# Editing a nanobody against an archaeal DUF5655 domain-containing protein

Target, a DUF5655 domain-containing protein from Archaea: MKNPGHLFLWARLAEIVRDGSAGLPVTVDEPGDLRIETGAGRPFASVRIQLHHVGVYLLPLYYYPYILPSSLESKKSGAATLRFTNEEDAMIGELGTLIERCLSTIGNY

Starting nanobody, numbered sequentially along the chain: AVQLQASGGGFVQPGGSLRLSCAASGFDVEEYAMGWFRQAPGKEREFVSAIPAFDDRTYYADSVKGRFTISRDNSKNTVYLQMNSLRAEDTATYYCAASKFPGVSIESKYKYWGQGTQVTVSS

Predicted complex (target, then binder):
């Protein structure tokens, strides 16, 4: 685990993603590393502790970037990753809505 | 600052092998689509291979399928191109590039480019 100081932040983010993705295959679920696939074996979502942040990767954002709420735009890094550093961040609550939007895209890619 | 450094080029006989490396700084290679392109003198730059953001699927131009293998090592923030069974027509400058957009074989989607490394296949 790259940064154990982010474990509480990770747990909060992972709970939101896990709950919003109920019914999808979970391929890794351990402290600091949650990975969820589509039924077709494509990466769907991951929540992973990194050295300076917790990253939430969402494959649907790669193909449908417009599903990202404007409130989360400042968190985006690279193609489809959201970076969080603070468990009290008010924008964490927006993640559940984003997961619902991601689920609606699965049949399209 | 975002930087890509391609290396590992050289002179090799037909049938030989080389491994190219593309070391990244300023961003994490797992968060981007990473691609290799090549340009021979007097020709347009062409797609060679790519690996998408956070996905193990790999993509290859038809001319290199079965001979070239792209890989990514996130712990070293580096992408590799293993080139086997090299041919004279593989002679080119090889560029690594990064994109945050779909269409991994589409050159115009790649906004970050390395300087390139020369590969020369000759008897």
């Amino acid at each position: 685990m790259k940064n154990p100081g982010h474990l509480f932040l990770w747990a909060r983010l992972a709970e939101i993603v896990r709950d919003g993705s109920a019914g999808l295959p979970v391929t890794v679920d351990e402290p600091g590393d949650l990975r969820i696939e589509t039924g077709a074996g494509r990466p769907f979502a991951s929540v992973r502790i990194q050295l300076h942040h917790v990253g939430v990767y969402l494959l649907p954002l790669y193909y449908y970037p417009y599903i990202l709420p404007s409130s989360l735009e400042s968190k985006k890094s690279g193609a489809a990753t959201l970076r969080f550093t603070n468990e009290e961040d008010a924008m964490i609550g927006e993640l559940g809505t984003l997961i619902e939007r991601c689920l609606s895209t699965i049949g399209n890619y | 600052a975002v930087q890509l450094q391609a290396s590992g080029g050289g002179f090799v006989q037909p049938g030989g092998s080389l491994r190219l490396s593309c070391a990244a700084s300023g961003f994490d290679v797992e968060e981007y689509a990473m691609g290799w392109f090549r340009q021979a003198p007097g020709k347009e730059r062409e797609f060679v291979s790519a690996i998408p953001a956070f996905d193990d699927r790999t993509y290859y131009a038809d001319s290199v399928k079965g001979r070239f293998t792209i890989s990514r090592d996130n712990s070293k923030n580096t992408v590799y191109l293993q080139m086997n069974s090299l041919r004279a027509e593989d002679t080119a400058t090889y560029y690594c590039a990064a994109s945050k957009f779909p269409g991994v074989s589409i050159e115009s989607k790649y906004k970050y480019w390395g300087q390139g490394t020369q590969v020369t296949v000759s008897s």

Every structure and binding outcome here comes from computation, not from experiment.

## Design 1: E31D/F54P

The starting nanobody is the first template, the best sequence so far and the one that receives each edit. E31D shortens an acidic side chain in CDR1, and F54P replaces an aromatic residue in CDR2 with proline. The template cannot be placed reliably on the target, so neither old residue has assignable contacts. The predicted effect is negative. The variant's placement is also uncertain, and both edits are dropped.

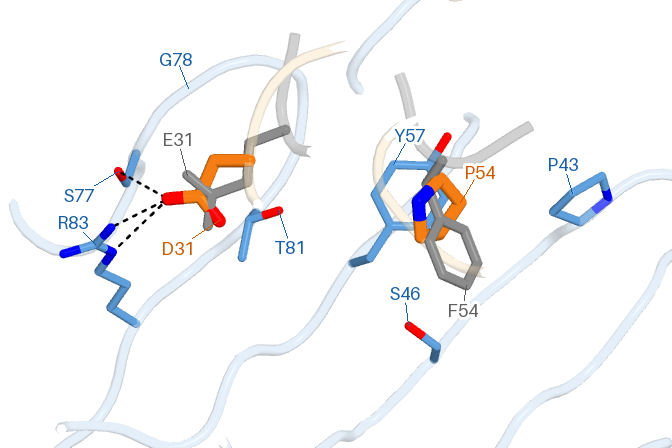
E31D/F54P near target Y57, S77, T81 and R83, with old side chains in gray, new ones in orange and target residues in blue. The close-ups each come from a single predicted structure, whose polar contacts are dashed; the text follows the consensus of the predictions, so the two can differ.

## Design 2: D55E/P102V

D55E lengthens a CDR2 acid by one methylene group, while P102V exchanges a CDR3 proline for a branched side chain. The partners of both old residues are undefined. Together the edits are predicted to weaken binding. No dependable binding mode emerges, and the effect of the longer acid cannot be separated from that of losing the proline.

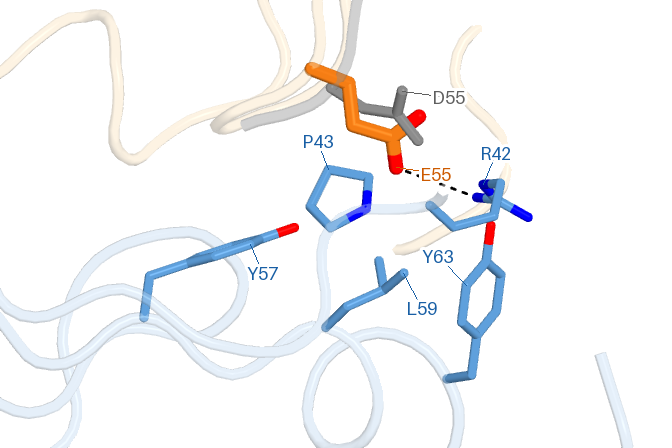
D55E beside target R42, P43, Y57, L59 and Y63.

## Design 3: P102W

The same CDR3 proline, still without known partners, now changes alone to tryptophan. Predicted affinity is lower. There are no trustworthy contacts to explain this, although the loop may depend on the backbone restraint that proline supplies.

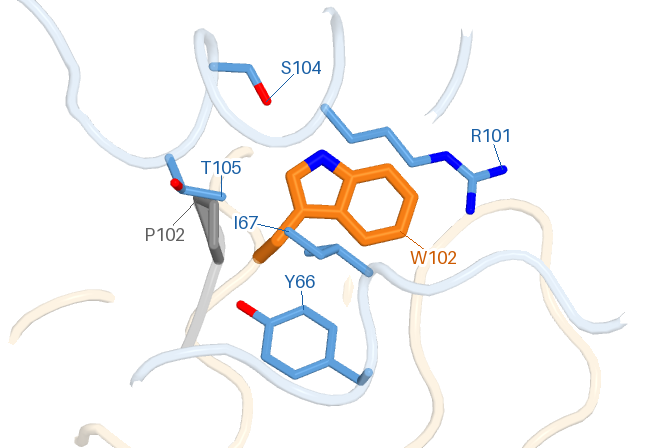
P102W near target Y66, I67, R101, S104 and T105, with the old binder laid onto the new pose.

## Design 4: D55W/R57V

Two charged CDR2 residues with unresolved contacts become hydrophobic, one a bulky tryptophan and the other a small valine. The pair is expected to hurt. The added nonpolar surface does not settle the nanobody on the target, and neither edit can be blamed individually.

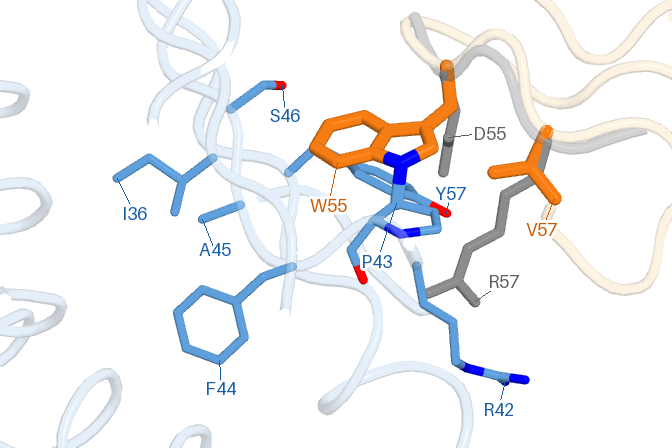
D55W/R57V near target R42, P43, F44 and Y57, with the old binder superimposed on the new pose.

## Design 5: D55I

D55I alone replaces the CDR2 aspartate, whose partners remain unclear, with a branched hydrocarbon. The result is a predicted loss. The complex is again too uncertain to interpret, but this single edit suggests that aspartate offers something isoleucine cannot.

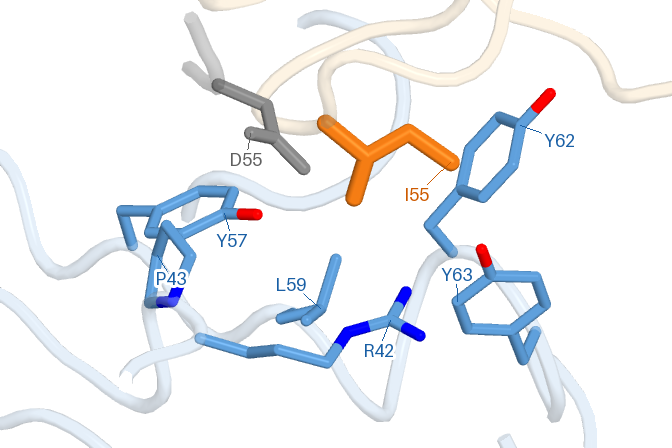
D55I with target R42, P43, L59, Y62 and Y63.

## Design 6: E30F

In CDR1, E30F puts an aromatic ring in place of a glutamate with no established contacts. This edit is predicted to weaken binding. The lost charge may matter, though no credible arrangement of the two proteins is available to support that reading.

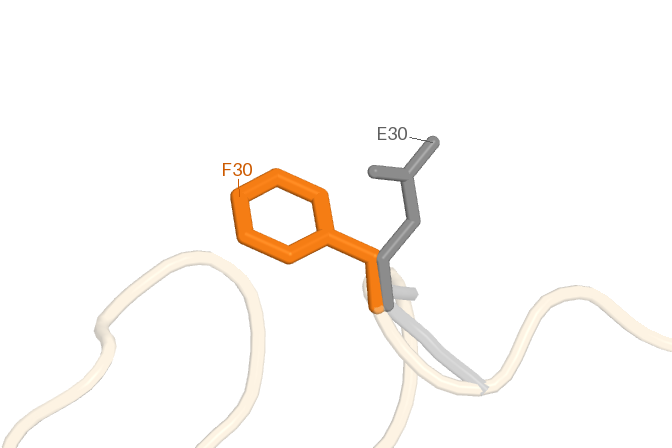
E30F, with the old binder laid onto the new pose and no target residue close enough to draw.

## Design 7: K100F

K100F trades a flexible, positively charged CDR3 side chain, its surroundings still undefined, for a rigid nonpolar ring. The predicted effect is negative. The binding geometry stays unresolved and offers no explanation, and the starting nanobody remains the template.

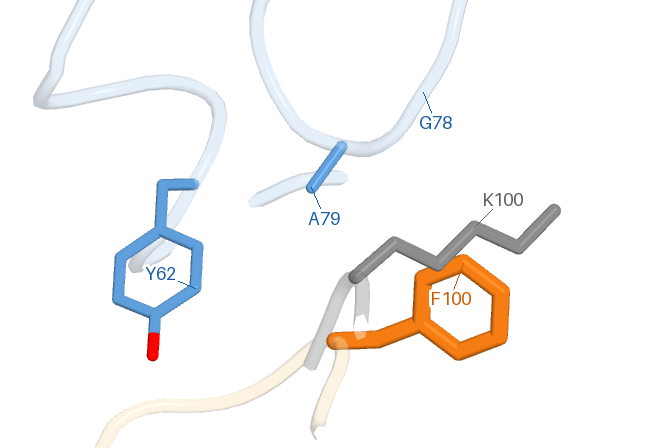
K100F next to target Y62, G78 and A79.

## Design 8: D56E/F101S

D56E extends an acid in CDR2, and F101S reduces a CDR3 aromatic residue to a small polar one. Neither old residue has contacts that can be trusted. The outcome is a large predicted gain, and this design becomes the template.

The nanobody now has a well-defined position. Its S101 backbone forms a hydrogen bond with Y62 in a target helix, while its E56 makes no lasting target contact. Removing the ring may let CDR3 settle against the helix, but an indirect effect of D56E is also possible, so the credit belongs to the pair.

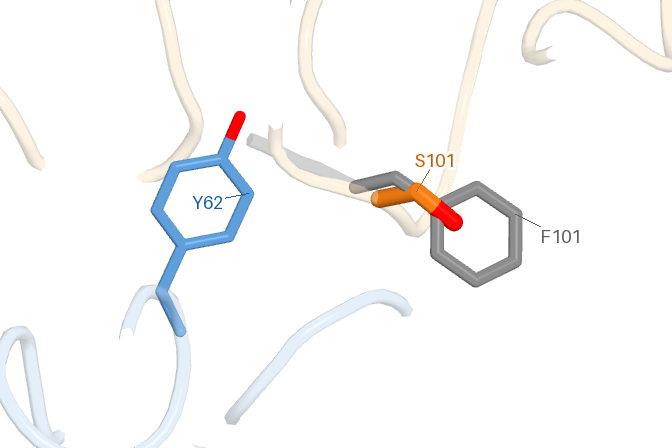
F101S beside target Y62.

## Design 9: E30W/D55V

E30W/D55V replaces two acids with hydrophobic residues. In the new template, E30 forms a salt bridge with target R48 and lies against target Y57. Binder D55 pairs with target R42, touches target L59 and hydrogen-bonds to target Y63.

Predicted affinity is much lower, and the nanobody no longer has a reliable placement. Removing the partners of two target arginines is a plausible cause, although the share of each edit is unknown.

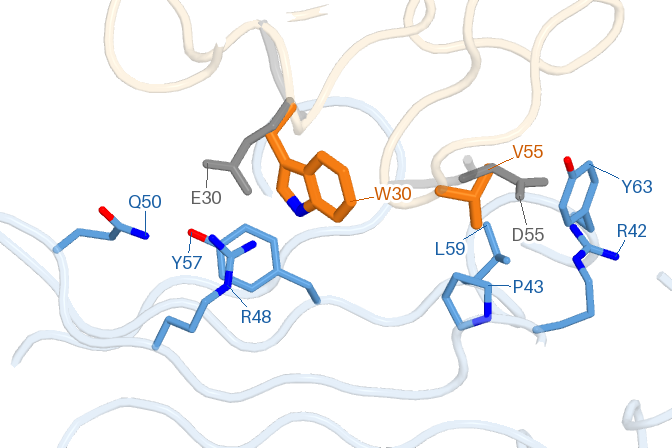
E30W/D55V laid onto the earlier design's pose, near target R42, R48, Y57, L59 and Y63.

## Design 10: A53P

A53P introduces proline into CDR2, where alanine rests against target Y62. The edit is predicted to strengthen binding and is carried into the template.

Proline keeps that contact while its neighbors adjust. Binder F54 now reaches target L58, and binder D55 reaches target P43. In exchange, binder P52 leaves target Y62, and D55 gives up its hydrogen bond to target Y63. Because proline restricts the backbone, it may hold CDR2 in a shape that fits better overall.

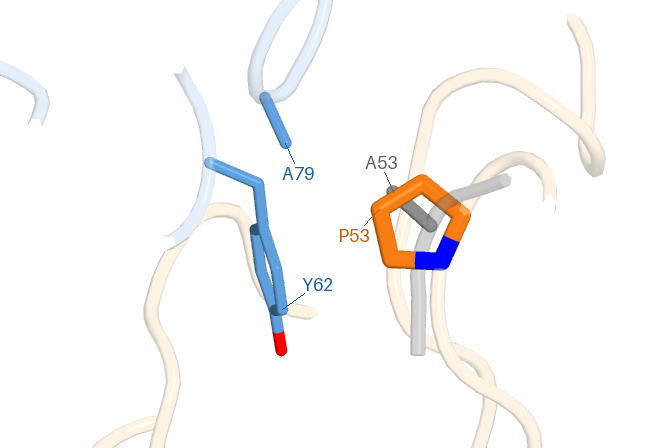
A53P with target Y62 and A79.

## Design 11: F54Y

F54Y adds a hydroxyl group to a CDR2 ring that nestles among target Y57, L58, L59, A80 and T81. The predicted loss is large. Of those partners, tyrosine retains only Y57. This mostly nonpolar patch probably lacks room for the hydroxyl, or cannot compensate for stripping water from it, so the ring is displaced.

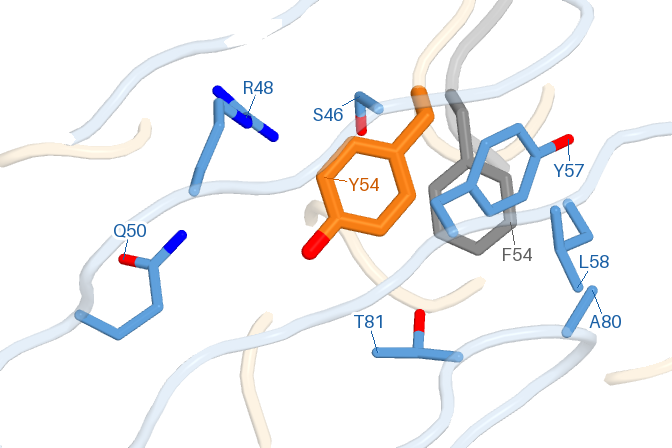
F54Y among target R48, Y57, L58, A80 and T81.

## Design 12: D55M

Methionine replaces binder D55, which forms a salt bridge with target R42 and sits against target P43 and L59. The change is expected to hurt. Only the L59 contact survives. A neutral side chain can still cover the leucine but cannot complement the arginine, which suggests that charge pairing is an important part of this position's role.

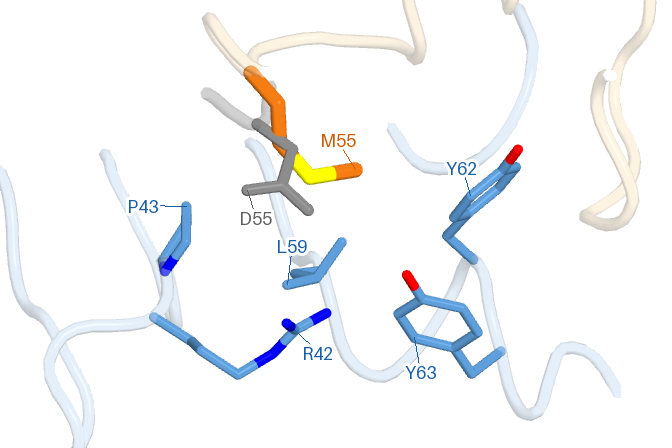
D55M near target R42, P43, L59 and Y63.

## Design 13: E31V

E31V alters a well-connected CDR1 residue. The glutamate forms a salt bridge with target R83, hydrogen-bonds to target S77, and lies against target S77 and T81. Its backbone also hydrogen-bonds to that of target A79.

The predicted effect is strongly negative, and the variant cannot be positioned with confidence. Valine is short and nonpolar, so it can reproduce neither polar side-chain interaction. E31 appears to anchor CDR1 to this loop and strand of the target.

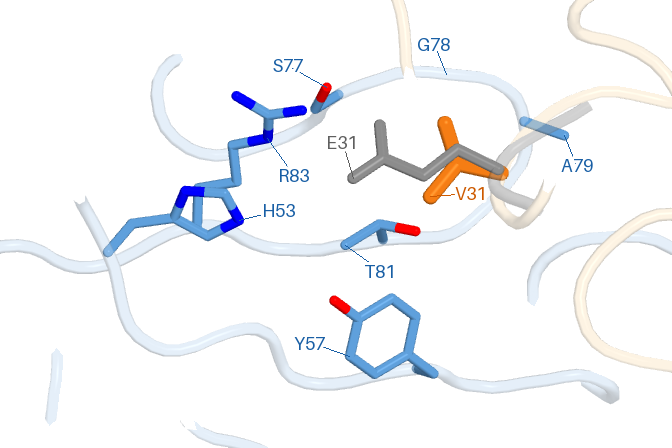
E31V laid onto the earlier design's pose, with target S77, G78, A79, T81 and R83.

## Design 14: F54H/V104M

F54H places a smaller, polar ring where phenylalanine meets target Y57, L58, L59, A80 and T81. V104M lengthens a CDR3 residue that only grazes target Y62. Predicted affinity is lower, so neither edit is kept.

Histidine stays against target Y57 and hydrogen-bonds to target T81, and binder P53 gains contact with target A79. Methionine remains as peripheral as valine. The lost nonpolar packing at position 54 is the likelier cause, though the paired edits leave this unproven.

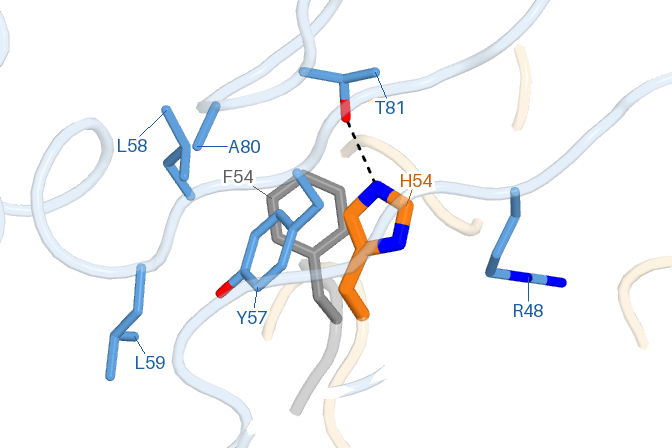
F54H with target Y57, L58, L59, A80 and T81.

## Design 15: K100H

K100H changes the CDR3 lysine that runs alongside G78 and A79 in a target loop. Predicted affinity is essentially unchanged, and the template keeps lysine. Histidine covers the same two residues, although binder E31 loses its packing against target S77. The position seems to provide surface contact without needing a full positive charge.

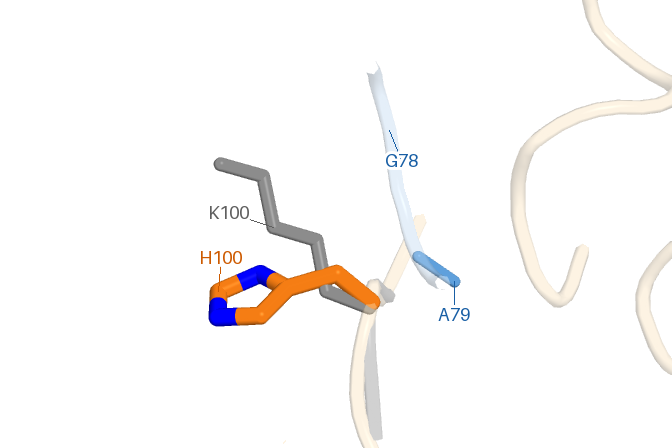
K100H against target G78 and A79.

## Design 16: P102I

Isoleucine replaces binder P102, whose ring leans on Y62 and Y63 in the target helix. The edit is predicted to weaken binding greatly. Isoleucine touches both tyrosines too, so the contacts alone do not explain the result. Proline may set the CDR3 conformation or fit the aromatic surfaces more closely, which would agree with the earlier predicted losses involving this position.

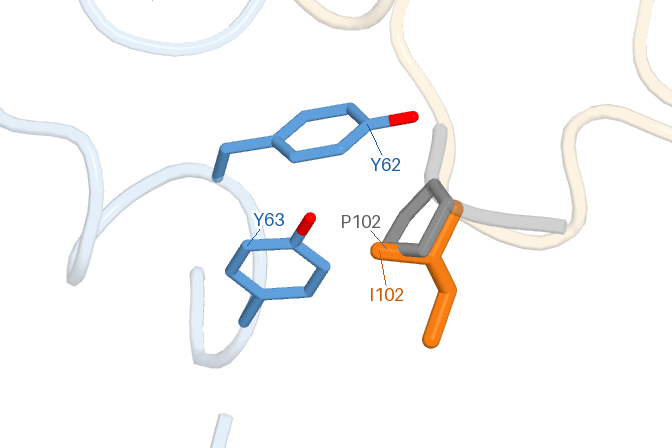
P102I beside target Y62 and Y63.

## Design 17: Y59S/S101R

Y59S trims a CDR2 tyrosine that just brushes target Y63. S101R enlarges the CDR3 serine whose backbone hydrogen-bonds to target Y62. The predicted effect is about neutral, and the template stands.

Binder S59 has no persistent target contact, while binder R101 preserves the backbone bond. Unless the edits offset each other, neither side chain seems to contribute much directly.

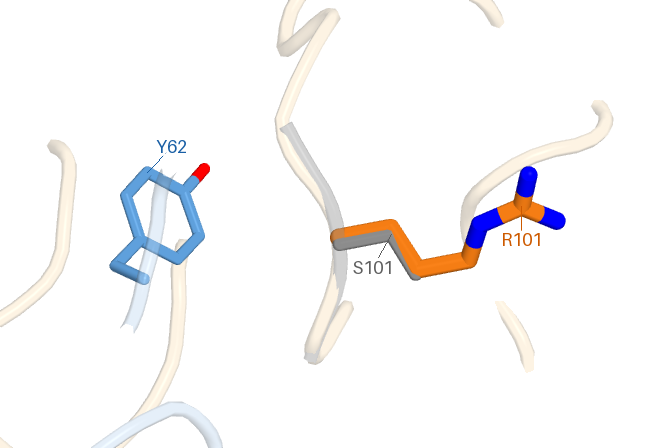
S101R next to target Y62.

## Design 18: S101A

S101A removes the hydroxyl from the same serine, which engages target Y62 through its main chain. Predicted binding stays about level, so serine is retained. Alanine makes the same hydrogen bond, indicating that the hydroxyl is dispensable. Since flexible arginine is also accommodated, any difficulty with the original phenylalanine would more likely reflect its rigid shape than size alone.

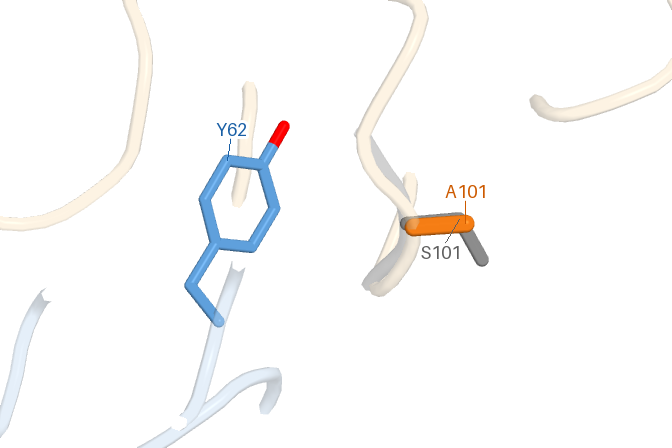
S101A with target Y62.

## Design 19: F54L

F54L substitutes a smaller aliphatic side chain for the ring that contacts target Y57, L58, L59, A80 and T81. Predicted affinity is higher, and the edit joins the template.

Leucine keeps all those partners except T81, and binder P53 gains contact with target A79. That added contact also appears in design 14, so it is unlikely to be sufficient by itself. Leucine probably suits the patch because it is both compact and nonpolar, letting CDR2 sit closely while preserving the packing that tyrosine and histidine lose.

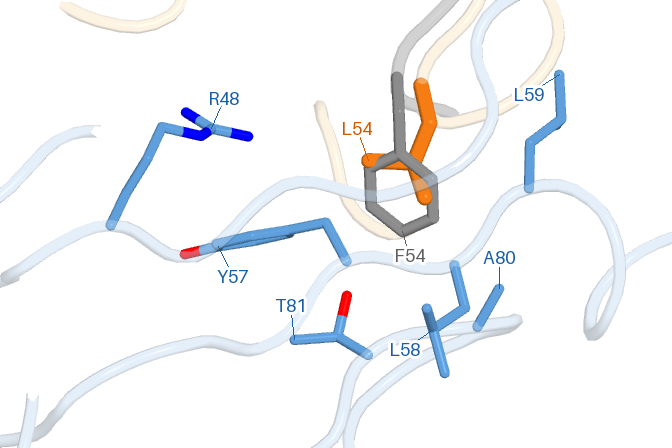
F54L among target Y57, L58, L59, A80 and T81.

## What the predictions favor

The best design overall is design 19, which carries A53P/F54L/D56E/F101S and shows a large predicted gain over the start, with a confidently modelled interface.

Final sequence: AVQLQASGGGFVQPGGSLRLSCAASGFDVEEYAMGWFRQAPGKEREFVSAIPPLDERTYYADSVKGRFTISRDNSKNTVYLQMNSLRAEDTATYYCAASKSPGVSIESKYKYWGQGTQVTVSS

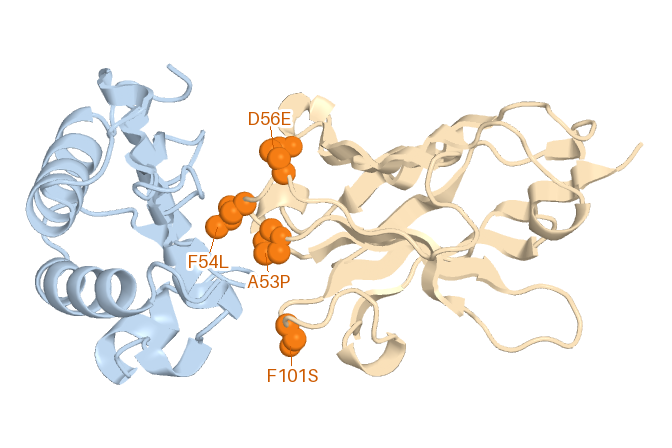
The whole final complex, with the target in pale blue, the binder in pale orange and the side chains that differ from the start as orange spheres.

The predictions favor a compact hydrophobic side chain at binder position 54, facing target Y57, L58, L59 and A80. Leucine ranks above phenylalanine, and both rank above the designs with polar rings.

Around this patch, the target's arginines call for acids. Binder D28 and E31 pair with target R83, binder E30 with target R48, and binder D55 with target R42. E31 also ties CDR1 to target S77 and A79. Binder R57 lies against target R42 despite their like charges, but no design tests it alone.

Prolines are favored at binder positions 53 and 102, where they meet target Y62 and, respectively, A79 and Y63, and probably steady their loops. Binder position 101 works through its backbone and accepts serine, alanine or, alongside Y59S, arginine. Lysine and histidine serve about equally at binder position 100, over target G78 and A79.

The changes to avoid, by these predictions, are hydrophobic replacements for the binder's acids at 30, 31 and 55, polar rings at 54, and removal of the proline at 102.